# Minibinder substitutions against an Actinomycetes DUF779 domain-containing protein

Target sequence, possibly one domain of the full protein: MDPRPLTPRERAVLDALLDSTDGTLRSQAAGVRVVGTCGCGCPSIDFEPGYGLGMTVRADAVVRGTPAGLFLYSVKDQRRGEVLGGIEWDSVEDTDPPEFPSPDLLDIPPRR

Starting minibinder, 85 residues: QSFRVFIPLPQPGLPPLRITMNVDRSASSPLDGILEGYENVRSERAAELINRLAEALYNGASEEEVERIIRELEAEGARVKVRER

Here is the predicted structure of the unmutated complex.
């Protein structure tokens, strides 16, 4: 897909997840674009093309009152080092929302 | 080709353990994609089934074999979602 800007909801969720990370990934936030989505209809977004290797979970959230969650991950880029990789929707429910929930509905525990 | 795998596994008296994997067939091994939760799995049977699921997806096992492993995980009380990316 052609890169696109994050929607306001995607941006809000990214910012909320980044609050639990160190400054290295936060400095990348302004420059990310959505370059991929899941063909399954879930709201997951990718910031890097074709990555399934070198994923590291950097922030993790649970949607209050539901079994659903989402997480921010980084990937390793050969030239740039660790870069923001995407936000993955983590749910076993039969249906998925068309967009991420508001950050107000997320419990985001501190990362180690 | 990769598979995002999500497995909430019940824990006595606690919220379910959320296990997350990205099984990528271009990786060096099926278990390179473990992302969250696996290190906290206490049941040897559940851990074995999770490894078997990753191996099955990595090696292109039939839908029948994958579904069988998923049913065994469900018998352990887990739920399983596999999303092809």
């Amino acid at each position: 897909m052609d890169p696109r800007p994050l929607t306001p909801r995607e941006r809000a969720v990214l910012d909320a997840l980044l609050d639990s990370t160190d400054g290295t990934l936060r400095s990348q936030a302004a420059g990310v674009r959505v370059v991929g989505t899941c063909g399954c209809g879930c709201p997951s977004i990718d910031f890097e093309p074709g990555y399934g290797l070198g994923m590291t979970v950097r922030a993790d959230a649970v949607v209050r009152g539901t079994p659903a969650g989402l997480f921010l991950y980084s990937v390793k880029d050969q030239r740039r080092g660790e870069v923001l990789g995407g936000i993955e929707w983590d749910s076993v429910e039969d249906t998925d929302p068309p967009e991420f929930p508001s950050p107000d509905l997320l419990d985001i525990p501190p990362r180690r | 080709q990769s598979f995002r795998v999500f497995i909430p596994l019940p824990q006595p008296g606690l919220p379910p353990l959320r296990i997350t994997m990205n099984v990528d067939r271009s990786a060096s091994s099926p278990l390179d994609g473990i992302l969250e939760g696996y290190e906290n799995v206490r049941s040897e049977r559940a851990a074995e089934l999770i490894n078997r699921l990753a191996e099955a997806l990595y090696n292109g096992a039939s839908e029948e074999e994958v579904e069988r492993i998923i049913r065994e995980l469900e018998a352990e009380g887990a739920r399983v979602k596999v999303r092809e990316r």

The site combined a hydrophobic patch (target Leu53, Met55, Val57 and Phe71) with acidic residues, including Asp46, Asp60, Glu88 and Asp90. The target strand carrying Glu88 and Asp90 led into a loop with Val92, Glu93 and Asp96. The binder met this surface with three strands and nearby loop residues.

Binding was never measured; all structures and outcomes here are computational predictions. Each mutant was built on and compared with the baseline, the best design at that point. Substitutions always refer to the binder.

## The binder's strands and the target's Val92 loop

With Ser26Glu, Arg79Trp and Lys81Val, the first mutant ranked far worse. In the binder's third strand, Arg79 and Lys81 had lain against target Val92 and hydrogen-bonded to that loop's backbone, and Arg79 had paired with target Glu93. The binder shifted, leaving both hydrophobic replacements against target Met55, while its Glu26 found no lasting partner. Losing the polar anchors may have released the strand.

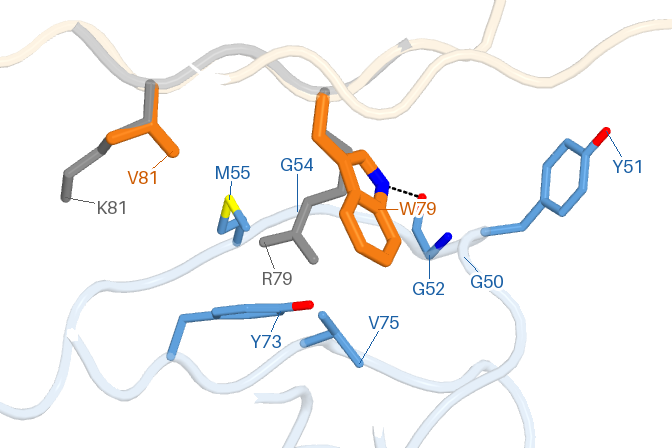
Arg79Trp and Lys81Val near target Tyr51, Met55 and Tyr73, with the old binder overlaid on the new pose, old side chains in gray, new ones in orange and target residues in blue. In every panel, a dashed line is a polar contact in that particular model; only those that persist from model to model count as bonds in the text.

Asn22Gln, Glu36Asp and Arg85Lys together were expected to hurt greatly. Binder Gln22 only grazed the target, whereas Asn22 had bonded to the backbone of target Gly52. The shorter Asp36 lost a salt bridge to target Arg111, and Lys85 kept target Glu88 but lost Asp46 and Cys38. Each substitution preserved charge, suggesting that reach and shape also mattered.

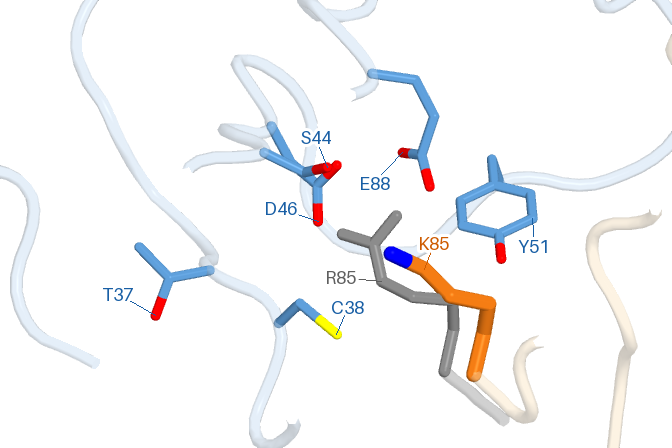
Arg85Lys beside target Cys38, Asp46 and Glu88.

Pro8Val, in the first strand, left the ranking about the same and was not kept. Both side chains rested on target Val92, so one small nonpolar residue apparently stood in for another.

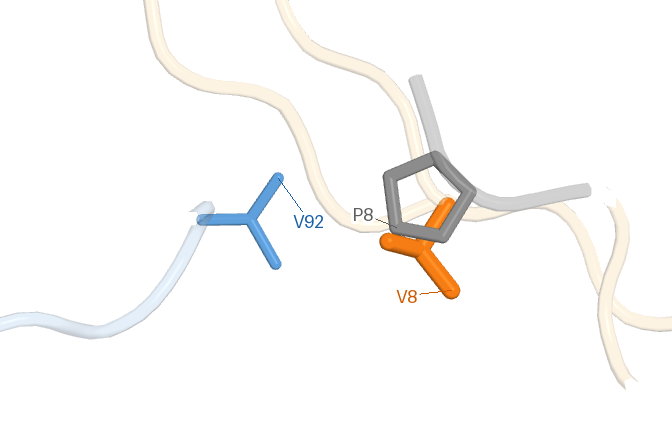
Pro8Val beside target Val92.

The modelled interface deteriorated sharply with Leu35Tyr, Arg79Tyr and Glu84Asp. Binder loop residue Leu35 had sat against target Met55 and Phe71, while Glu84 had only brushed target Cys38. The mutant could not be placed reliably. Crowding of the hydrophobic patch and loss of the Arg79 charge were both possible causes.

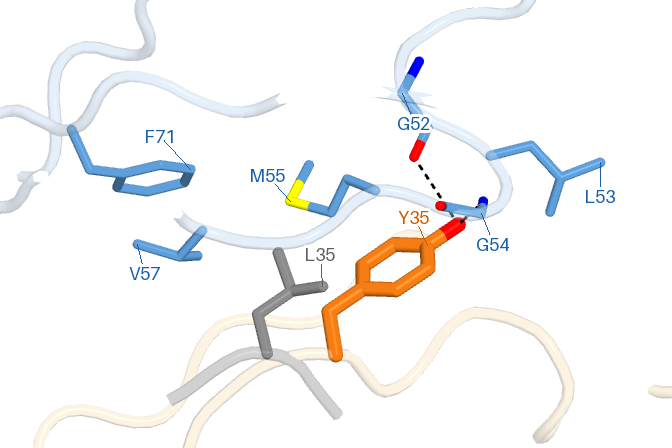
Leu35Tyr with target Met55, Val57 and Phe71.

Lys81Arg alone ranked worse. The arginine retained the lysine's contacts, added a salt bridge to target Asp96 and bonded to the backbone of target Ser91. Binder Arg83 meanwhile moved its hydrogen bond from target Ser91 to Trp89. The neighbouring arginines may have competed, but the contacts did not clearly explain the decline.

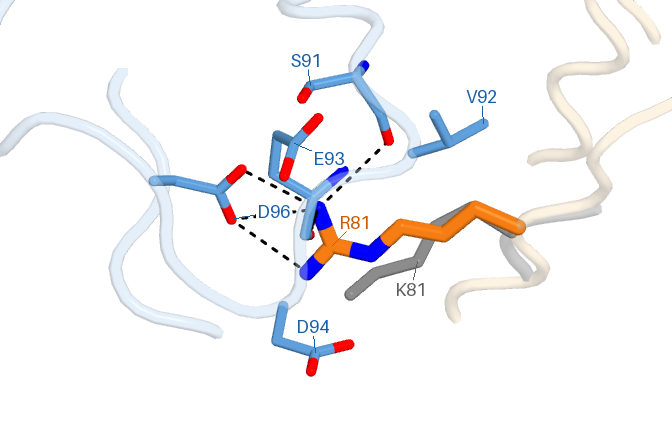
Lys81Arg with target Ser91, Val92, Glu93 and Asp96.

## The binder's loop, helix and third strand

Ser26Ala improved the modelled interface and became the baseline. This loop position only skimmed target Leu53 before and after, but binder Ser2 gained a hydrogen bond to target Tyr51, and binder Asn22 settled against the same tyrosine. A methyl group suits a leucine neighbour better than a hydroxyl does, though the benefit may have been indirect.

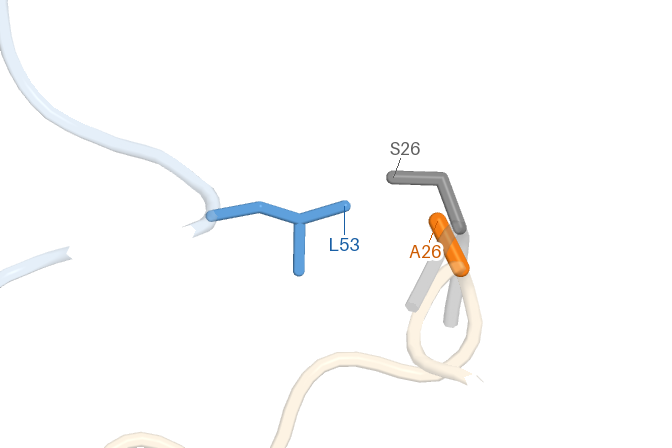
Ser26Ala beside target Leu53.

The combination of Arg52Glu, Glu55Leu and Arg79Ser was expected to hurt. The two helix positions had no stable target contact in either form. Binder Ser79 still touched target Val92 but could not replace the salt bridge to Glu93. That loss was a plausible cause, although effects within the helix could not be excluded.

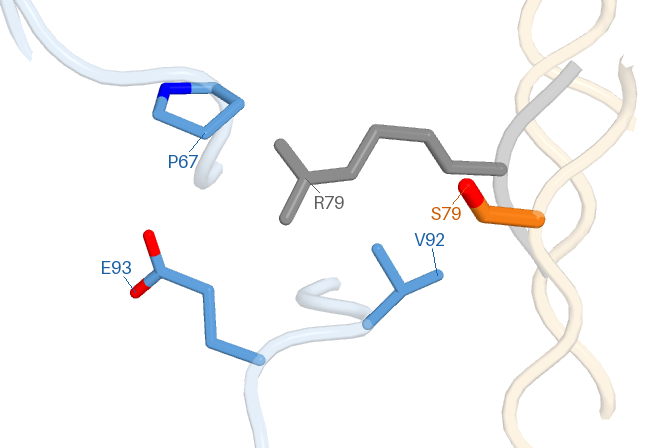
Arg79Ser with target Pro67, Val92 and Glu93.

## The target's Glu88–Asp90 strand

A mutant carrying Phe6Lys, Thr20Pro and Arg79Ser ranked far worse. In the baseline, first-strand Phe6 had covered target Asp90, Ser91 and Val92, and second-strand Thr20 had touched target Phe71 and hydrogen-bonded to Asp90. No dependable pose emerged. The substitutions removed an aromatic ring, a hydroxyl and a partner for target Glu93 at once, so the cause remained open.

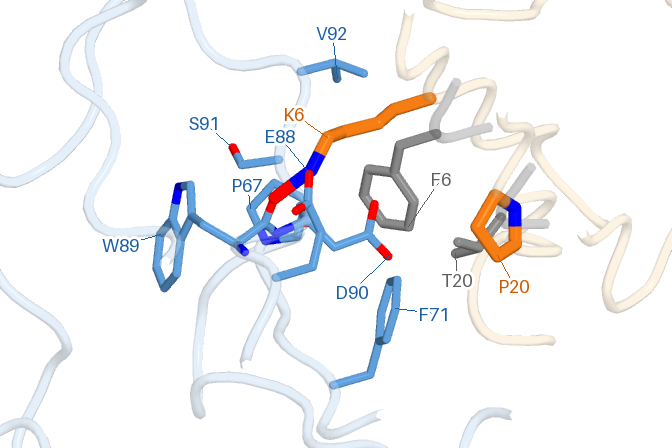
Phe6Lys and Thr20Pro with target Phe71, Glu88, Asp90 and Val92.

When Phe6Lys and Thr20Pro came with Glu36Leu, the modelled interface again deteriorated severely. Binder loop residue Glu36 had contacted target Val57 and paired with Arg111, while lying close to the like-charged target Asp60. Leucine would remove both the attraction and the repulsion, but the pose was too uncertain to interpret.

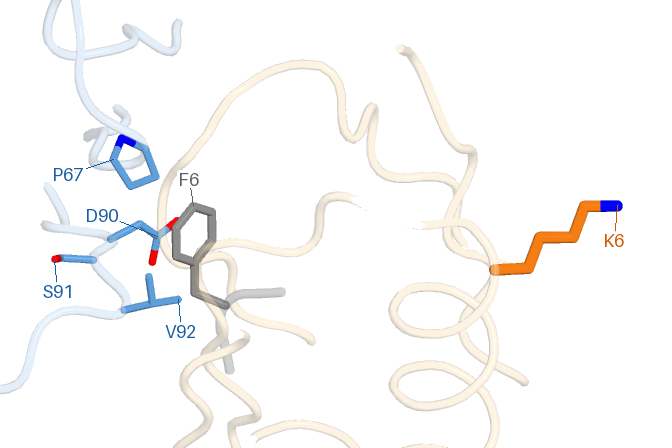
Phe6Lys overlaid on the earlier design's pose, near target Asp90, Ser91 and Val92.

Phe6Lys by itself also ranked far worse. The lysine formed salt bridges to target Glu88 and Asp90, but gave up the ring's packing against Ser91 and Val92. The binder shifted, and its Arg4 left target Tyr51 and Phe71. In this background, the new charge pairs apparently could not compensate for the lost packing.

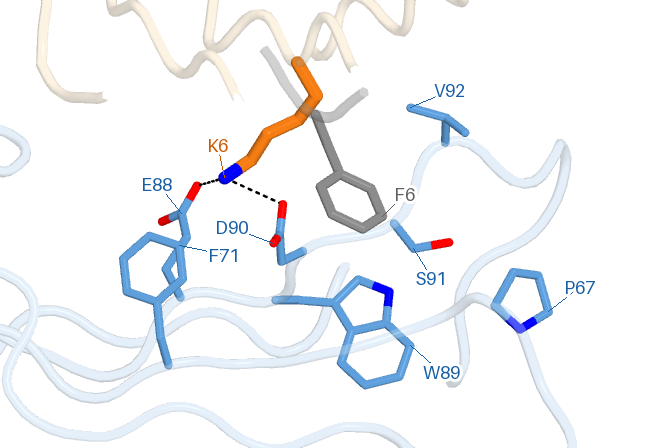
Phe6Lys with target Glu88, Asp90, Ser91 and Val92.

## The target's Leu53 and Val92 loops

Ala26Val, Arg79Gln and Lys81Leu were jointly expected to hurt a great deal. The valine reached target Leu53, and both third-strand replacements stayed against target Val92. However, the salt bridge and backbone hydrogen bond to target Glu93 disappeared. Packing alone seemed insufficient at this acidic loop, though no substitution was isolated.

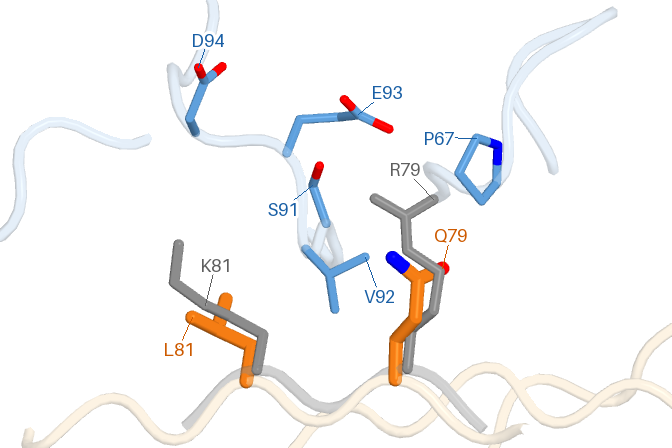
Lys81Leu and Arg79Gln with target Ser91, Val92 and Glu93.

The loop substitution Ala27Ser ranked worse. The alanine's faint contact with target Leu53 vanished, and binder Arg4 lost its packing against target Phe71 and its salt bridge to Asp90. Those indirect changes may have mattered more than the local one.

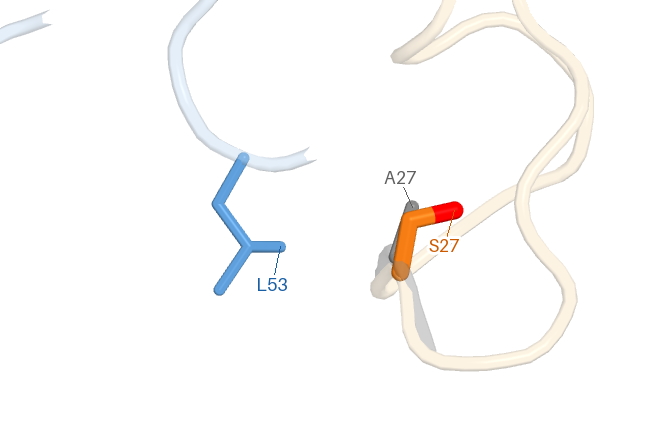
Ala27Ser beside target Leu53.

## The binder's first and second strands

With Arg4Met, the modelled interface deteriorated markedly. Binder Arg4 had lain against target Tyr51 and Phe71 while pairing with Glu88 and Asp90. Methionine touched target Met55 and Glu88 but, being neutral, could form no salt bridge. This single substitution suggested that position 4 needed a positive charge facing the acidic strand.

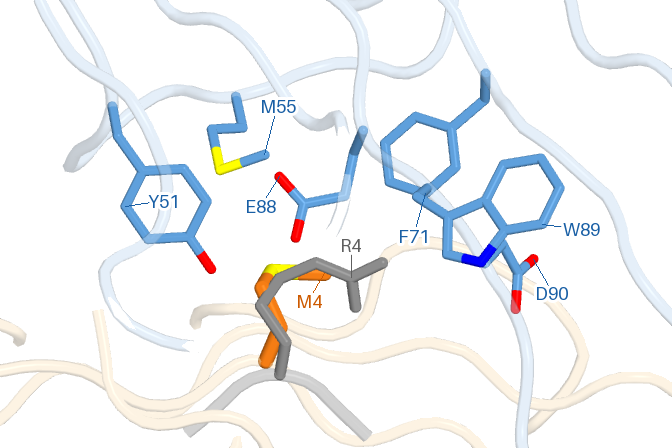
Arg4Met with target Tyr51, Met55, Phe71, Glu88 and Asp90.

Arg4His, Arg18Thr and Ala27Asp gave a mutant that ranked far worse. Second-strand Arg18 had reached target Val62 and the backbone of Pro67, and the mutant's own contacts could not be established. Replacing two arginines and adding an acid probably suited this negatively charged site poorly.

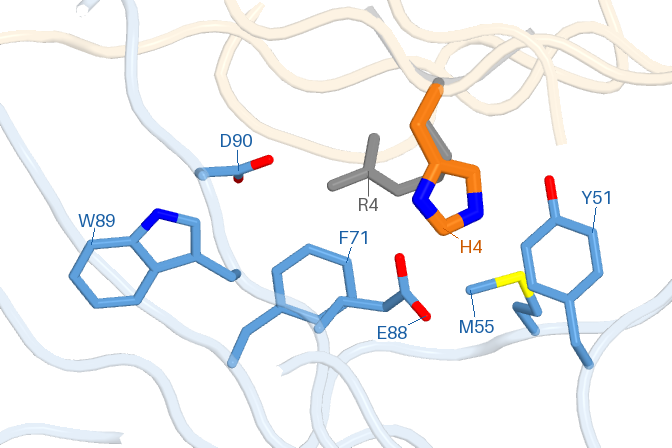
Arg4His overlaid on the earlier design's pose, near target Tyr51, Phe71, Glu88 and Asp90.

Phe6Lys, Pro8Leu and Thr20Pro gave a mutant that ranked better, and all three entered the baseline. Binder Lys6 paired with target Glu88 and bonded to the backbone of Trp89. Leu8 spanned target Pro67 and Val92, where proline had reached only Val92. Pro20 lost the threonine's hydrogen bond but rested against target Phe71 and Asp90, and binder Arg18 gained a salt bridge to target Asp60.

Every earlier mutant with Phe6Lys had ranked far worse. The larger leucine may have replaced packing lost with the phenylalanine, allowing the lysine's charge to be useful. Neither Pro8Leu nor Thr20Pro was tried alone, so the gain belonged to the combination.

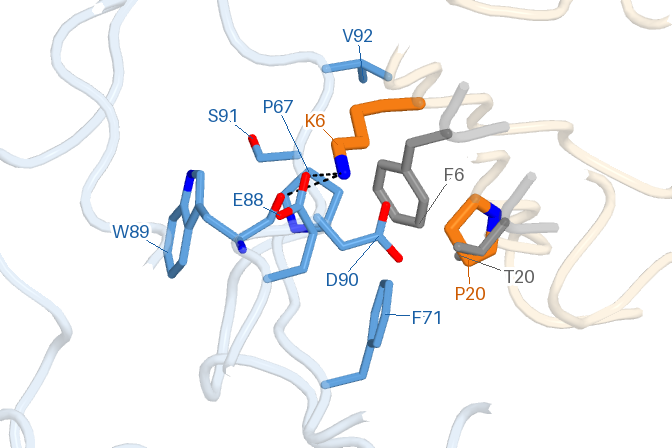
Phe6Lys and Thr20Pro with target Phe71, Glu88, Trp89 and Asp90.

## The edge beside target Leu53

Repeated on this baseline, Ala27Ser made little difference to the ranking and was not kept. The light contact with target Leu53 was again lost. Binder Arg4 and Asn22 gave up backbone hydrogen bonds around target Tyr51 and Gly52, perhaps offset by new bonds from binder Asp24 to target Gly52 and from binder Arg79 to target Asp94.

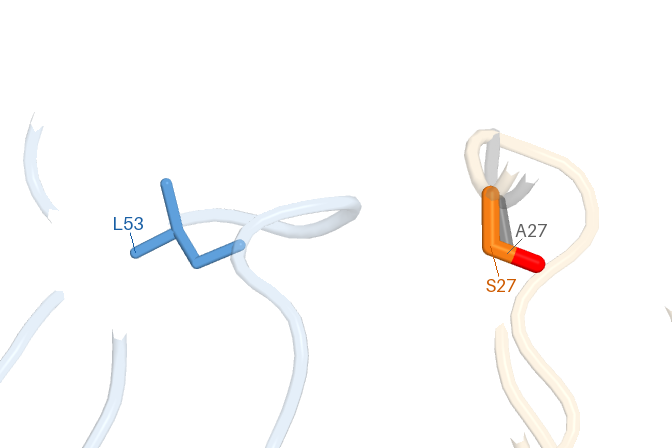
Ala27Ser next to target Leu53.

The reversion Ala26Ser ranked about level with the baseline, so alanine stayed. Either residue now sat against target Leu53, although with serine, binder Pro20 lost contact with target Asp90. Alanine's earlier advantage seemed to depend on the surrounding design.

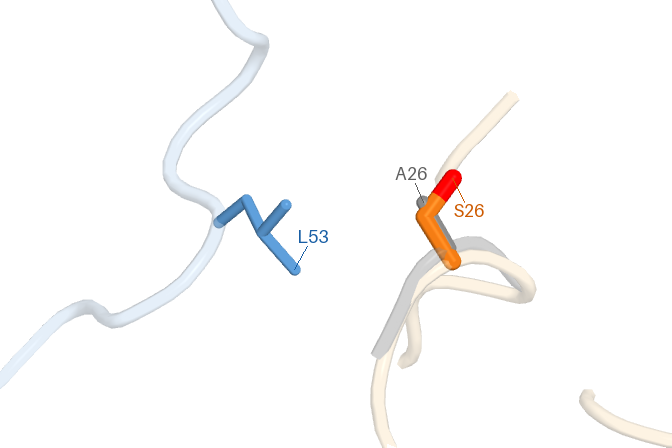
Ala26Ser next to target Leu53.

## The whole interface

The best design carried Phe6Lys, Pro8Leu, Thr20Pro and Ser26Ala. It ranked far better than the start, and its interface was predicted with confidence.

Final sequence: QSFRVKILLPQPGLPPLRIPMNVDRAASSPLDGILEGYENVRSERAAELINRLAEALYNGASEEEVERIIRELEAEGARVKVRER

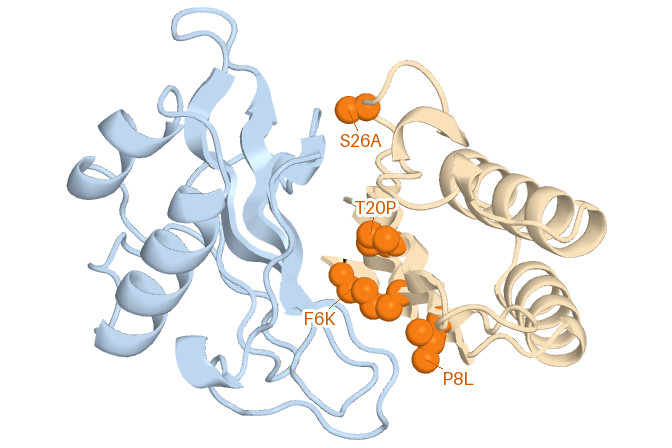
The final complex, with the target in pale blue, the binder in pale orange and the side chains from Phe6Lys, Pro8Leu, Thr20Pro and Ser26Ala as orange spheres.

The predictions favored long, positively charged binder side chains facing the target's acids. Arg4 and Lys6 met target Glu88, Arg18 met target Asp60 and Asp90, Lys81 and Arg83 met target Asp96, and Arg85 met target Asp46 and Glu88. Every mutant that replaced binder Arg79, beside target Val92, ranked lower, though each also carried other substitutions.

Among these charges, the favored design placed nonpolar side chains: Leu8 on target Pro67 and Val92, Pro20 and Leu35 on target Phe71, and a small residue at position 26 beside target Leu53, where serine eventually served equally well. Binder Asn22 supplied hydrogen bonds to the backbone of target Tyr51 and Gly52.

The predictions disfavored removing the charge at binder position 4, neutralizing positions 79 and 81 together, and assuming that like-charged residues were interchangeable, as Lys81Arg showed. They favored exchanging Phe6 for lysine only when Leu8 and Pro20 came with it.